Client: My target is the cell division protein ZapA from Chitinophagia: MSDNLIDTPENMIPVNILIADRNYRVKISPKDEEAVRKTAALINQKMVEFKSMYAGSDTQDYISMVLLWFTTEQQQNGQKLYELESIQAQIDSMTTAIDKVLVNTNL

My starting nanobody, numbered sequentially along its chain, is: EVQLQASGGGLVQAGGSLRLSCAASRSISDFVSLGWYRQAPGKQRELVASIYFNDGTLYPDSVKGRFAISRDNAENTVYLQMNSLKPEDTAVYYCNTVDEYNNSFWGQGTQVTVSS

Modelled complex:
């Protein structure tokens, strides 16, 4: 039984992954654990870096900035009209959230 | 545990160049992020440059085009090449590493002073 689990791509282990301020319990293949942890850690580090570079209001704002950064990087390998329109909509939403932070920090 | 030792700071004239080094006590290929931060007197510490495990980089606008981060995995060393230095770049510079569990490790600072 355990030998078959080792040989199959579908055997999964539970791991706890921290993204921002929340832990997520996910089941992943042992062969993917390092890649998933590195990806989550990269997201968290970019949030730290964006907090240092840009004033924001909350965790959702910084997650949105990280998401926009990653999707824009992927767009540079090819041009897709739909993805460009999605990025523009996200930018408009983030501008509103950032304005709220500036008002609150001045009060 | 990781020990980081930053060096290469000093006094330089405006327009000059410096290269900072950060030697790590273990392999730097294991880290998710390697970076440099700086702190000027009376100011908050700010990001200067990051390099990631996928070789992506990030620079704030204040140094983009003038500073370049790099690494040498064989020597376990991270570098910051600083060109076209300005008096505003005067600060203590700190190297930083982040592992896959988001543990952050910091080196001792090295002073960079840019005179006009």
């Amino acid at each position: 039984m355990s030998d078959n689990l080792i040989d199959t791509p579908e055997n999964m282990i539970p791991v706890n992954i921290l993204i921002a301020d929340r832990n997520y319990r996910v089941k992943i293949s042992p062969k993917d654990e390092e890649a998933v942890r590195k990806t989550a850690a990269l997201i968290n580090q970019k949030m730290v870096e964006f907090k240092s570079m840009y004033a924001g209001s909350d965790t959702q704002d910084y997650i949105s900035m990280v998401l926009l950064w990653f999707t824009t990087e992927q767009q540079q390998n090819g041009q897709k009209l739909y993805e460009l329109e999605s990025i523009q909509a996200q930018i408009d939403s983030m501008t509103t959230a950032i304005d709220k932070v500036l008002v609150n920090t001045n009060l | 545990e990781v020990q980081l030792q930053a060096s290469g700071g000093g006094l330089v004239q405006a327009g000059g160049s410096l290269r900072l080094s950060c030697a790590a006590s273990r392999s730097i290929s294991d880290f998710v992020s390697l970076g440099w931060y700086r702190q000027a007197p009376g100011k908050q510490r700010e990001l200067v440059a990051s390099i990631y495990f996928n070789d992506g980089t990030l620079y704030p606008d204040s140094v983009k085009g003038r500073f370049a981060i790099s690494r040498d995995n064989a020597e376990n060393t991270v570098y910051l090449q600083m060109n076209s230095l300005k008096p505003e770049d005067t600060a203590v510079y700190y190297c930083n590493t982040v592992d896959e569990y988001n543990n952050s490790f910091w080196g001792q600072g090295t002073q960079v002073t840019v005179s006009s």

How does it sit?

Consultant: Every structure and effect on binding here comes from computation, not experiment. The nanobody lies along a target helix, from Arg37 to Met53. Its CDR3 meets Arg37 through Asn44, while Val32 and Phe53 cover the target's Lys38 and Leu42. Its Ser50 and Tyr52 hydrogen-bond to the target's Glu49, and Leu47 and Leu58 rest against Met53.

Client: For the first trial, is the N54P variant going to bind worse?

Consultant: No, about equally, by prediction. The binder's Asn54, in CDR2, only grazes the target's Leu42, and proline makes no lasting contact. The binder's Tyr52 loses its hydrogen bonds, at little apparent cost. The starting design remains the incumbent.

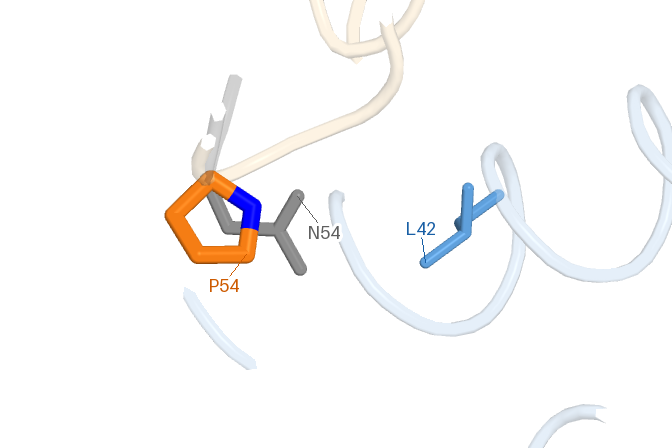
N54P beside the target's Leu42, with the old side chain gray, the new one orange and target residues blue. Throughout, dashed lines are the polar contacts of just the one model drawn; the text goes by what most predictions agree on, which may be fewer bonds.

Client: What happens to affinity with D30R/L58F?

Consultant: Predicted affinity rises, making this the incumbent. In CDR1, Arg30 merely brushes the target's Lys38, as aspartate does. In CDR2, Phe58 keeps leucine's contacts with the target's Glu49 and Met53, and a broad ring may suit methionine's flexible side chain. Hydrogen bonds also rearrange elsewhere, and this trial cannot divide the credit.

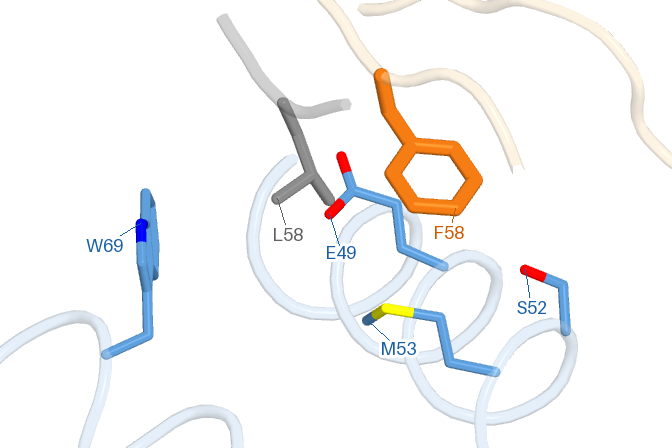
L58F with the target's Glu49, Ser52, Met53 and Trp69.

Client: Does S50H impair binding?

Consultant: No, modelled binding is left intact. The CDR2 serine has no stable contact in the incumbent, whereas histidine hydrogen-bonds to the target's Gln45 and Glu49 and touches Val48. The binder's Ser33 and Asn102 give up contacts, perhaps offsetting that. The incumbent stays.

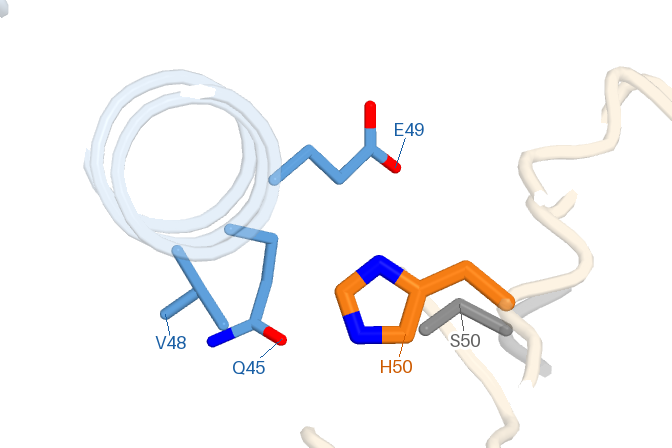
S50H with the target's Gln45, Val48 and Glu49.

Client: Claim: Y52R is a better binder than the incumbent. Agree or disagree?

Consultant: Disagree; it is predicted to bind far worse. The binder's Tyr52 lies against the target's Leu42 and Gln45 and hydrogen-bonds to Glu49. With arginine, no reliable binding arrangement emerges. It could in principle pair with Glu49, but a long, charged chain may fit poorly so near the target's Lys46.

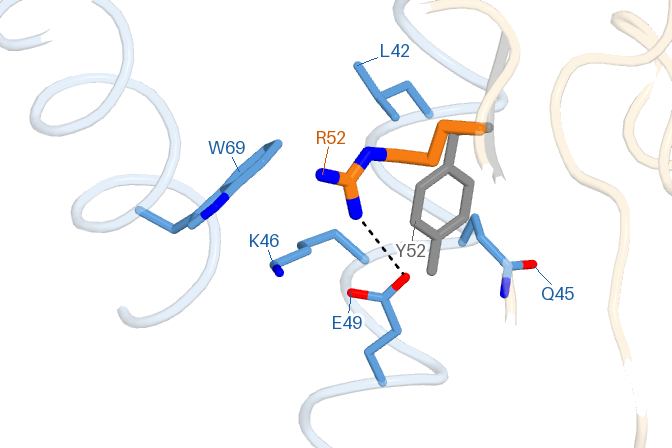
Y52R with the target's Leu42, Gln45, Lys46, Glu49 and Trp69.

Client: Does N102Y do anything to binding at all?

Consultant: Yes, it greatly weakens predicted binding. Asn102, in CDR3, nestles against the target's Leu18 and Ala41 and hydrogen-bonds to Asn44. The tyrosine variant cannot be placed with confidence, suggesting the ring is too bulky here.

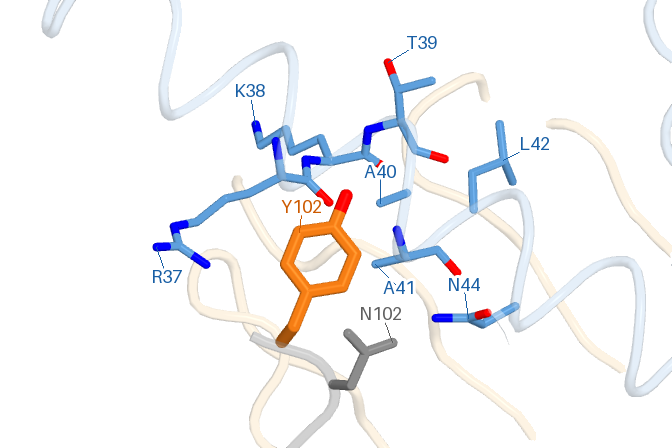
N102Y laid onto the earlier design's pose, near the target's Ala41, Leu42 and Asn44.

Client: Is F53W/N102D going to bind worse?

Consultant: Yes, far worse in the model. Trp53, in CDR2, retains phenylalanine's contacts with the target's Lys38 and Leu42. Asp102 still touches the target's Leu18 and Asn44, but loses Ala41 and the hydrogen bond. Trading an amide for a charge may be costly, though the larger tryptophan could also be responsible.

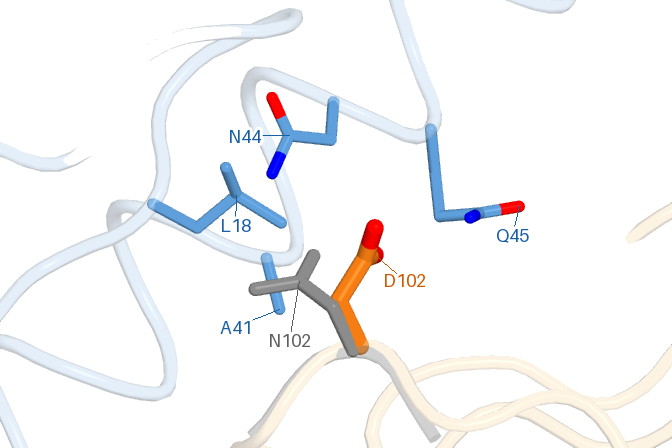
N102D with the target's Leu18, Ala41, Asn44 and Gln45.

Client: What happens to affinity when Y52H is introduced?

Consultant: Computed affinity rises, and this becomes the incumbent. His52 gives up tyrosine's contact with the target's Gln45 but keeps Leu42 and the hydrogen bond to Glu49. The binder's Ser50 and Leu47 regain contact with Glu49, so the smaller ring may let its neighbours settle closer.

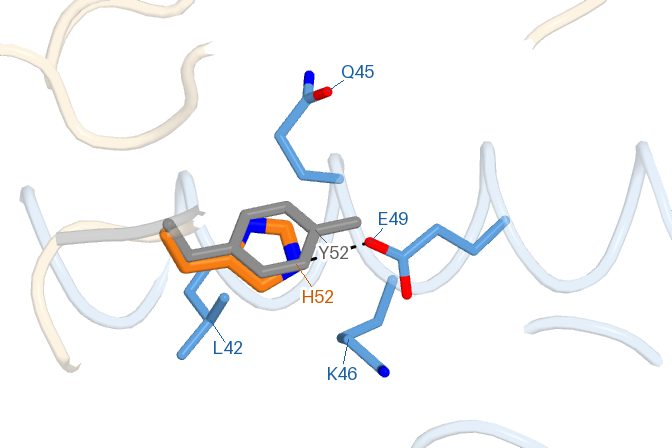
Y52H with the target's Leu42, Gln45, Lys46 and Glu49.

Client: Does F58L/Y101D impair binding?

Consultant: Yes, predicted binding is impaired. The binder shifts, and Leu58 leaves the target's Glu49 for Lys46 and Phe50 while keeping Met53. In CDR3, Asp101 loses tyrosine's contact with the target's Arg37 despite its complementary charge. Either lost ring could explain the decline.

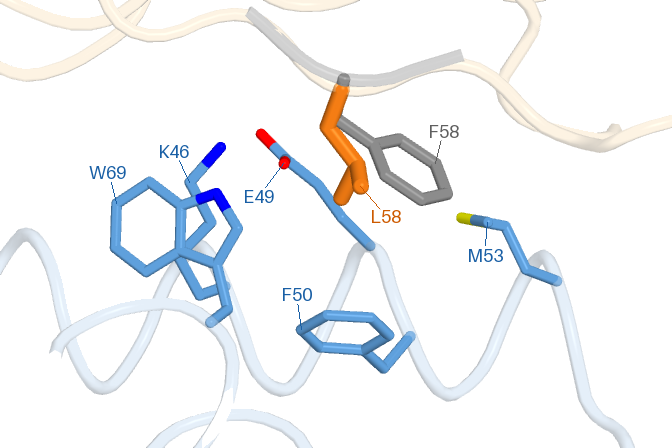
F58L, with the old binder laid onto the new pose, near the target's Lys46, Glu49, Phe50 and Met53.

Client: Claim: S50H, now alongside His52, beats the incumbent. Agree or disagree?

Consultant: Agree, it is predicted to bind better and takes over as incumbent. Serine only hydrogen-bonds to the target's Glu49; histidine bonds to both Gln45 and Glu49 and presses against them and Val48. This time no contacts are lost elsewhere. The mutation is neutral beside Tyr52, so its value seems to depend on its neighbour.

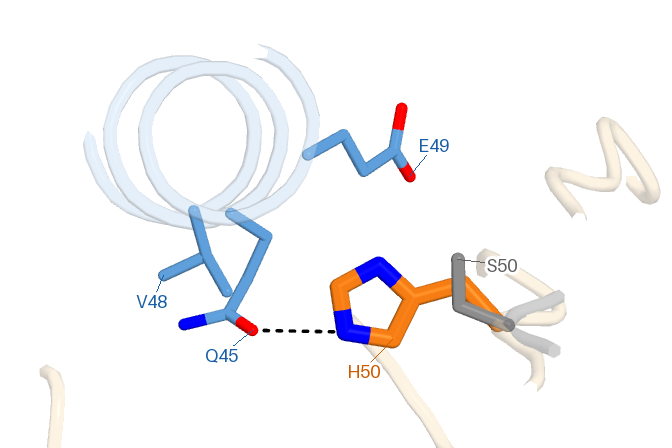
S50H in the His52 design, with the target's Gln45, Val48 and Glu49.

Client: Does F53P/E100L do anything to binding?

Consultant: Yes, it sharply weakens modelled binding. Pro53 loses phenylalanine's hold on the target's Lys38 and Leu42, and the binder's His52 also leaves Leu42. In CDR3, Leu100 still touches the target's Arg37 and Lys38 but lacks glutamate's complementary charge. Both mutations plausibly hurt.

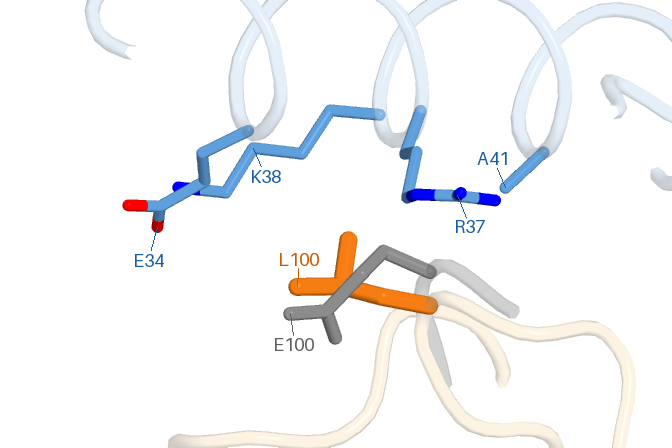
E100L with the target's Glu34, Arg37, Lys38 and Ala41.

Client: Is F53I/F58V going to bind worse?

Consultant: Yes, far worse by prediction, with no dependable placement. The binder's Phe53 covers the target's Lys38 and Leu42, and Phe58 covers Glu49 and Met53. Smaller, branched side chains may not span those surfaces, but the two effects cannot be separated.

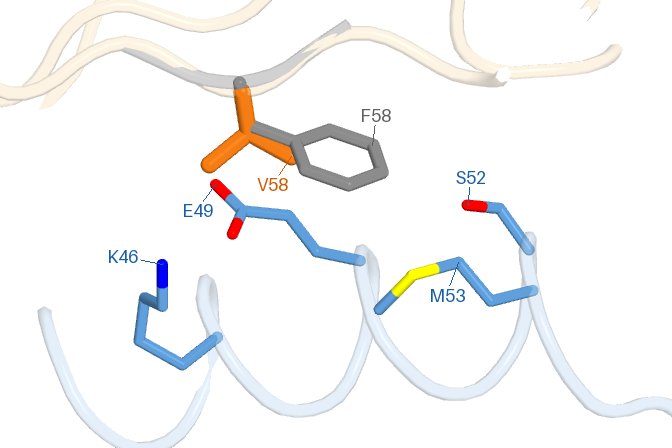
F58V laid onto the earlier design's pose, near the target's Lys46, Glu49, Ser52 and Met53.

Client: What happens to affinity with H50Y?

Consultant: Predicted affinity falls steeply, and the complex becomes uncertain. The binder's His50 fits among the target's Gln45, Val48 and Glu49. Tyrosine is probably too long to reproduce those hydrogen bonds.

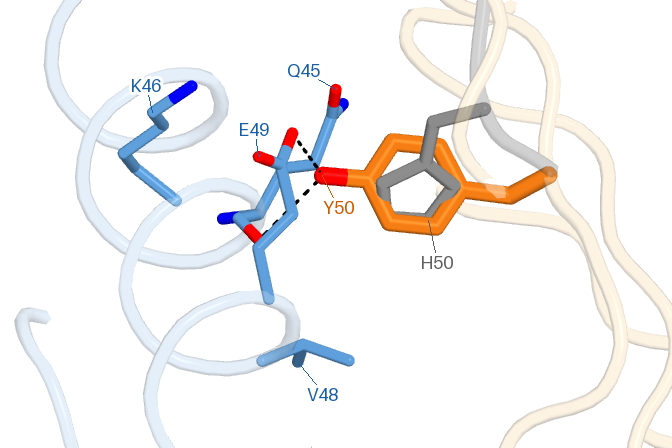
H50Y with the target's Gln45, Lys46, Val48 and Glu49.

Client: Does F31L impair binding?

Consultant: No, computed binding is essentially unchanged. Neither side chain at this CDR1 position makes sustained contact with the target, which probably explains the tolerance. The incumbent keeps Phe31.

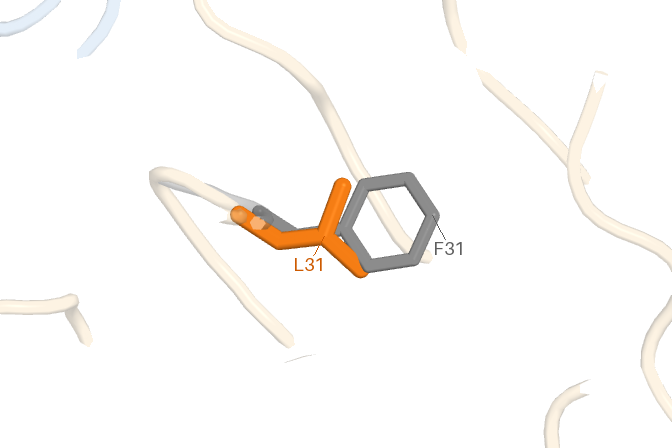
F31L, with no target residue close enough to be drawn.

Client: Claim: H50Q binds better than the incumbent. Agree or disagree?

Consultant: Disagree; it is expected to bind far worse. Glutamine keeps the hydrogen bond to the target's Glu49 but loses the one to Gln45, along with histidine's close packing. Polarity alone seems insufficient without the compact ring.

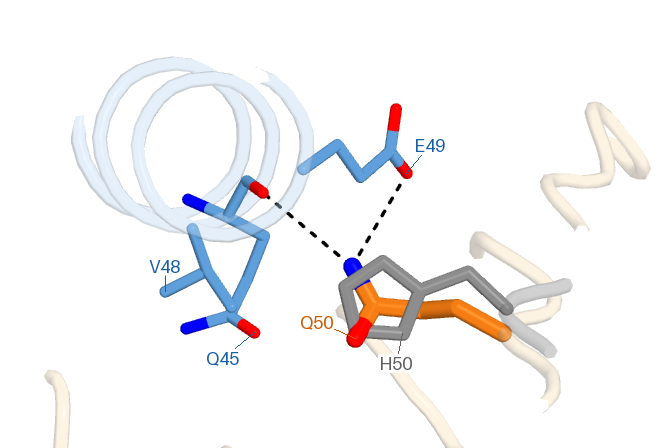
H50Q with the target's Gln45, Val48 and Glu49.

Client: Does H50S/F58L do anything to binding?

Consultant: Yes, it weakens predicted binding greatly. Ser50 retains only the bond to the target's Glu49, while Leu58 touches Glu49, Phe50 and Met53. The binder's framework gains contacts through Tyr37 and Pro60, but these apparently cannot make up for reverting both positions.

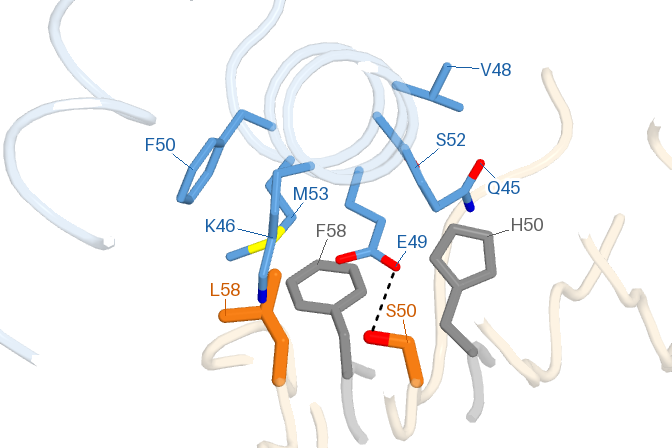
F58L and H50S with the target's Gln45, Val48, Glu49, Phe50 and Met53.

Client: Is F58L alone going to bind worse?

Consultant: Yes, far worse in the prediction, with no trustworthy binding arrangement. This isolates the binder's Phe58: its ring against the target's Glu49 and Met53 seems to supply something leucine cannot. It also suggests that L58F contributes to the earlier gain from D30R/L58F.

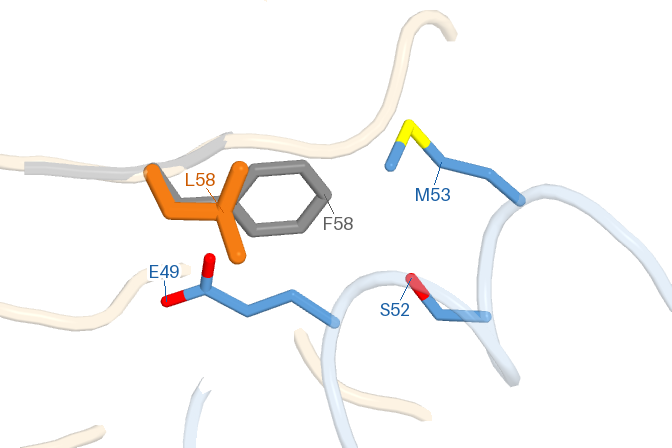
F58L laid onto the earlier design's pose, near the target's Glu49, Ser52 and Met53.

Client: What happens to affinity with N102G?

Consultant: Modelled affinity falls. Glycine hardly reaches the target's Ala41 and loses asparagine's contact with Leu18 and hydrogen bond to Asn44. A new salt bridge from the binder's Arg30 to the target's Glu34 does not appear to compensate.

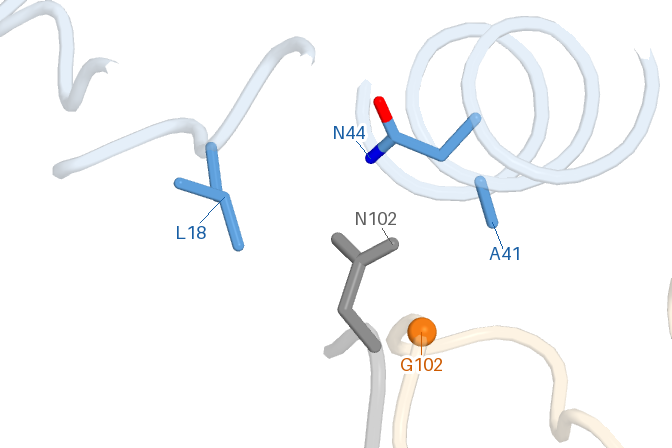
N102G with the target's Leu18, Ala41 and Asn44.

Client: Which design is best overall?

Consultant: The incumbent carrying D30R/S50H/Y52H/L58F. It is predicted to bind far better than the start, with moderate confidence in the interface. Its sequence is: EVQLQASGGGLVQAGGSLRLSCAASRSISRFVSLGWYRQAPGKQRELVAHIHFNDGTFYPDSVKGRFAISRDNAENTVYLQMNSLKPEDTAVYYCNTVDEYNNSFWGQGTQVTVSS

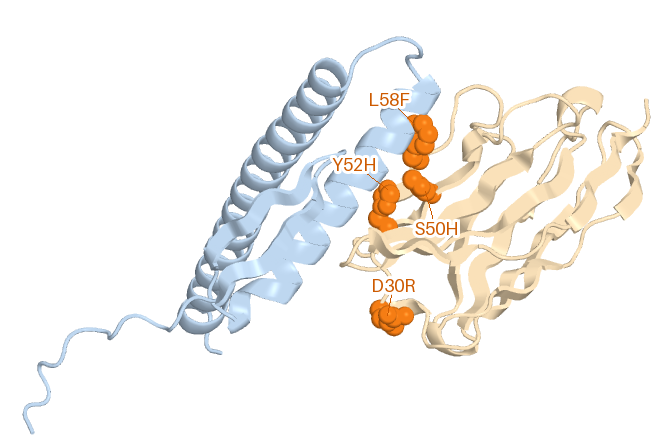
The final complex, with the target pale blue, the binder pale orange and side chains that differ from the start as orange spheres.

Client: What does this target want from a binder?

Consultant: The predictions favor compact, hydrogen-bonding rings around the target's Gln45 and Glu49, supplied by His50 and His52 together. They favor phenylalanine at binder position 58 against Met53, and a small neutral amide, Asn102, beside the target's Ala41 and Asn44. Phe53, Glu100 and Tyr101 seem worth keeping against the target's Arg37, Lys38 and Leu42, though they are only changed in paired mutations. Binder positions 31 and 54 tolerate the replacements tried, and Arg30's own contribution is unresolved.

They argue against tyrosine or glutamine at binder position 50, arginine at 52, leucine at 58, and tyrosine or glycine at 102. Along this helix, a close fit of shape and hydrogen bonding appears to matter more than added bulk or an opposite charge.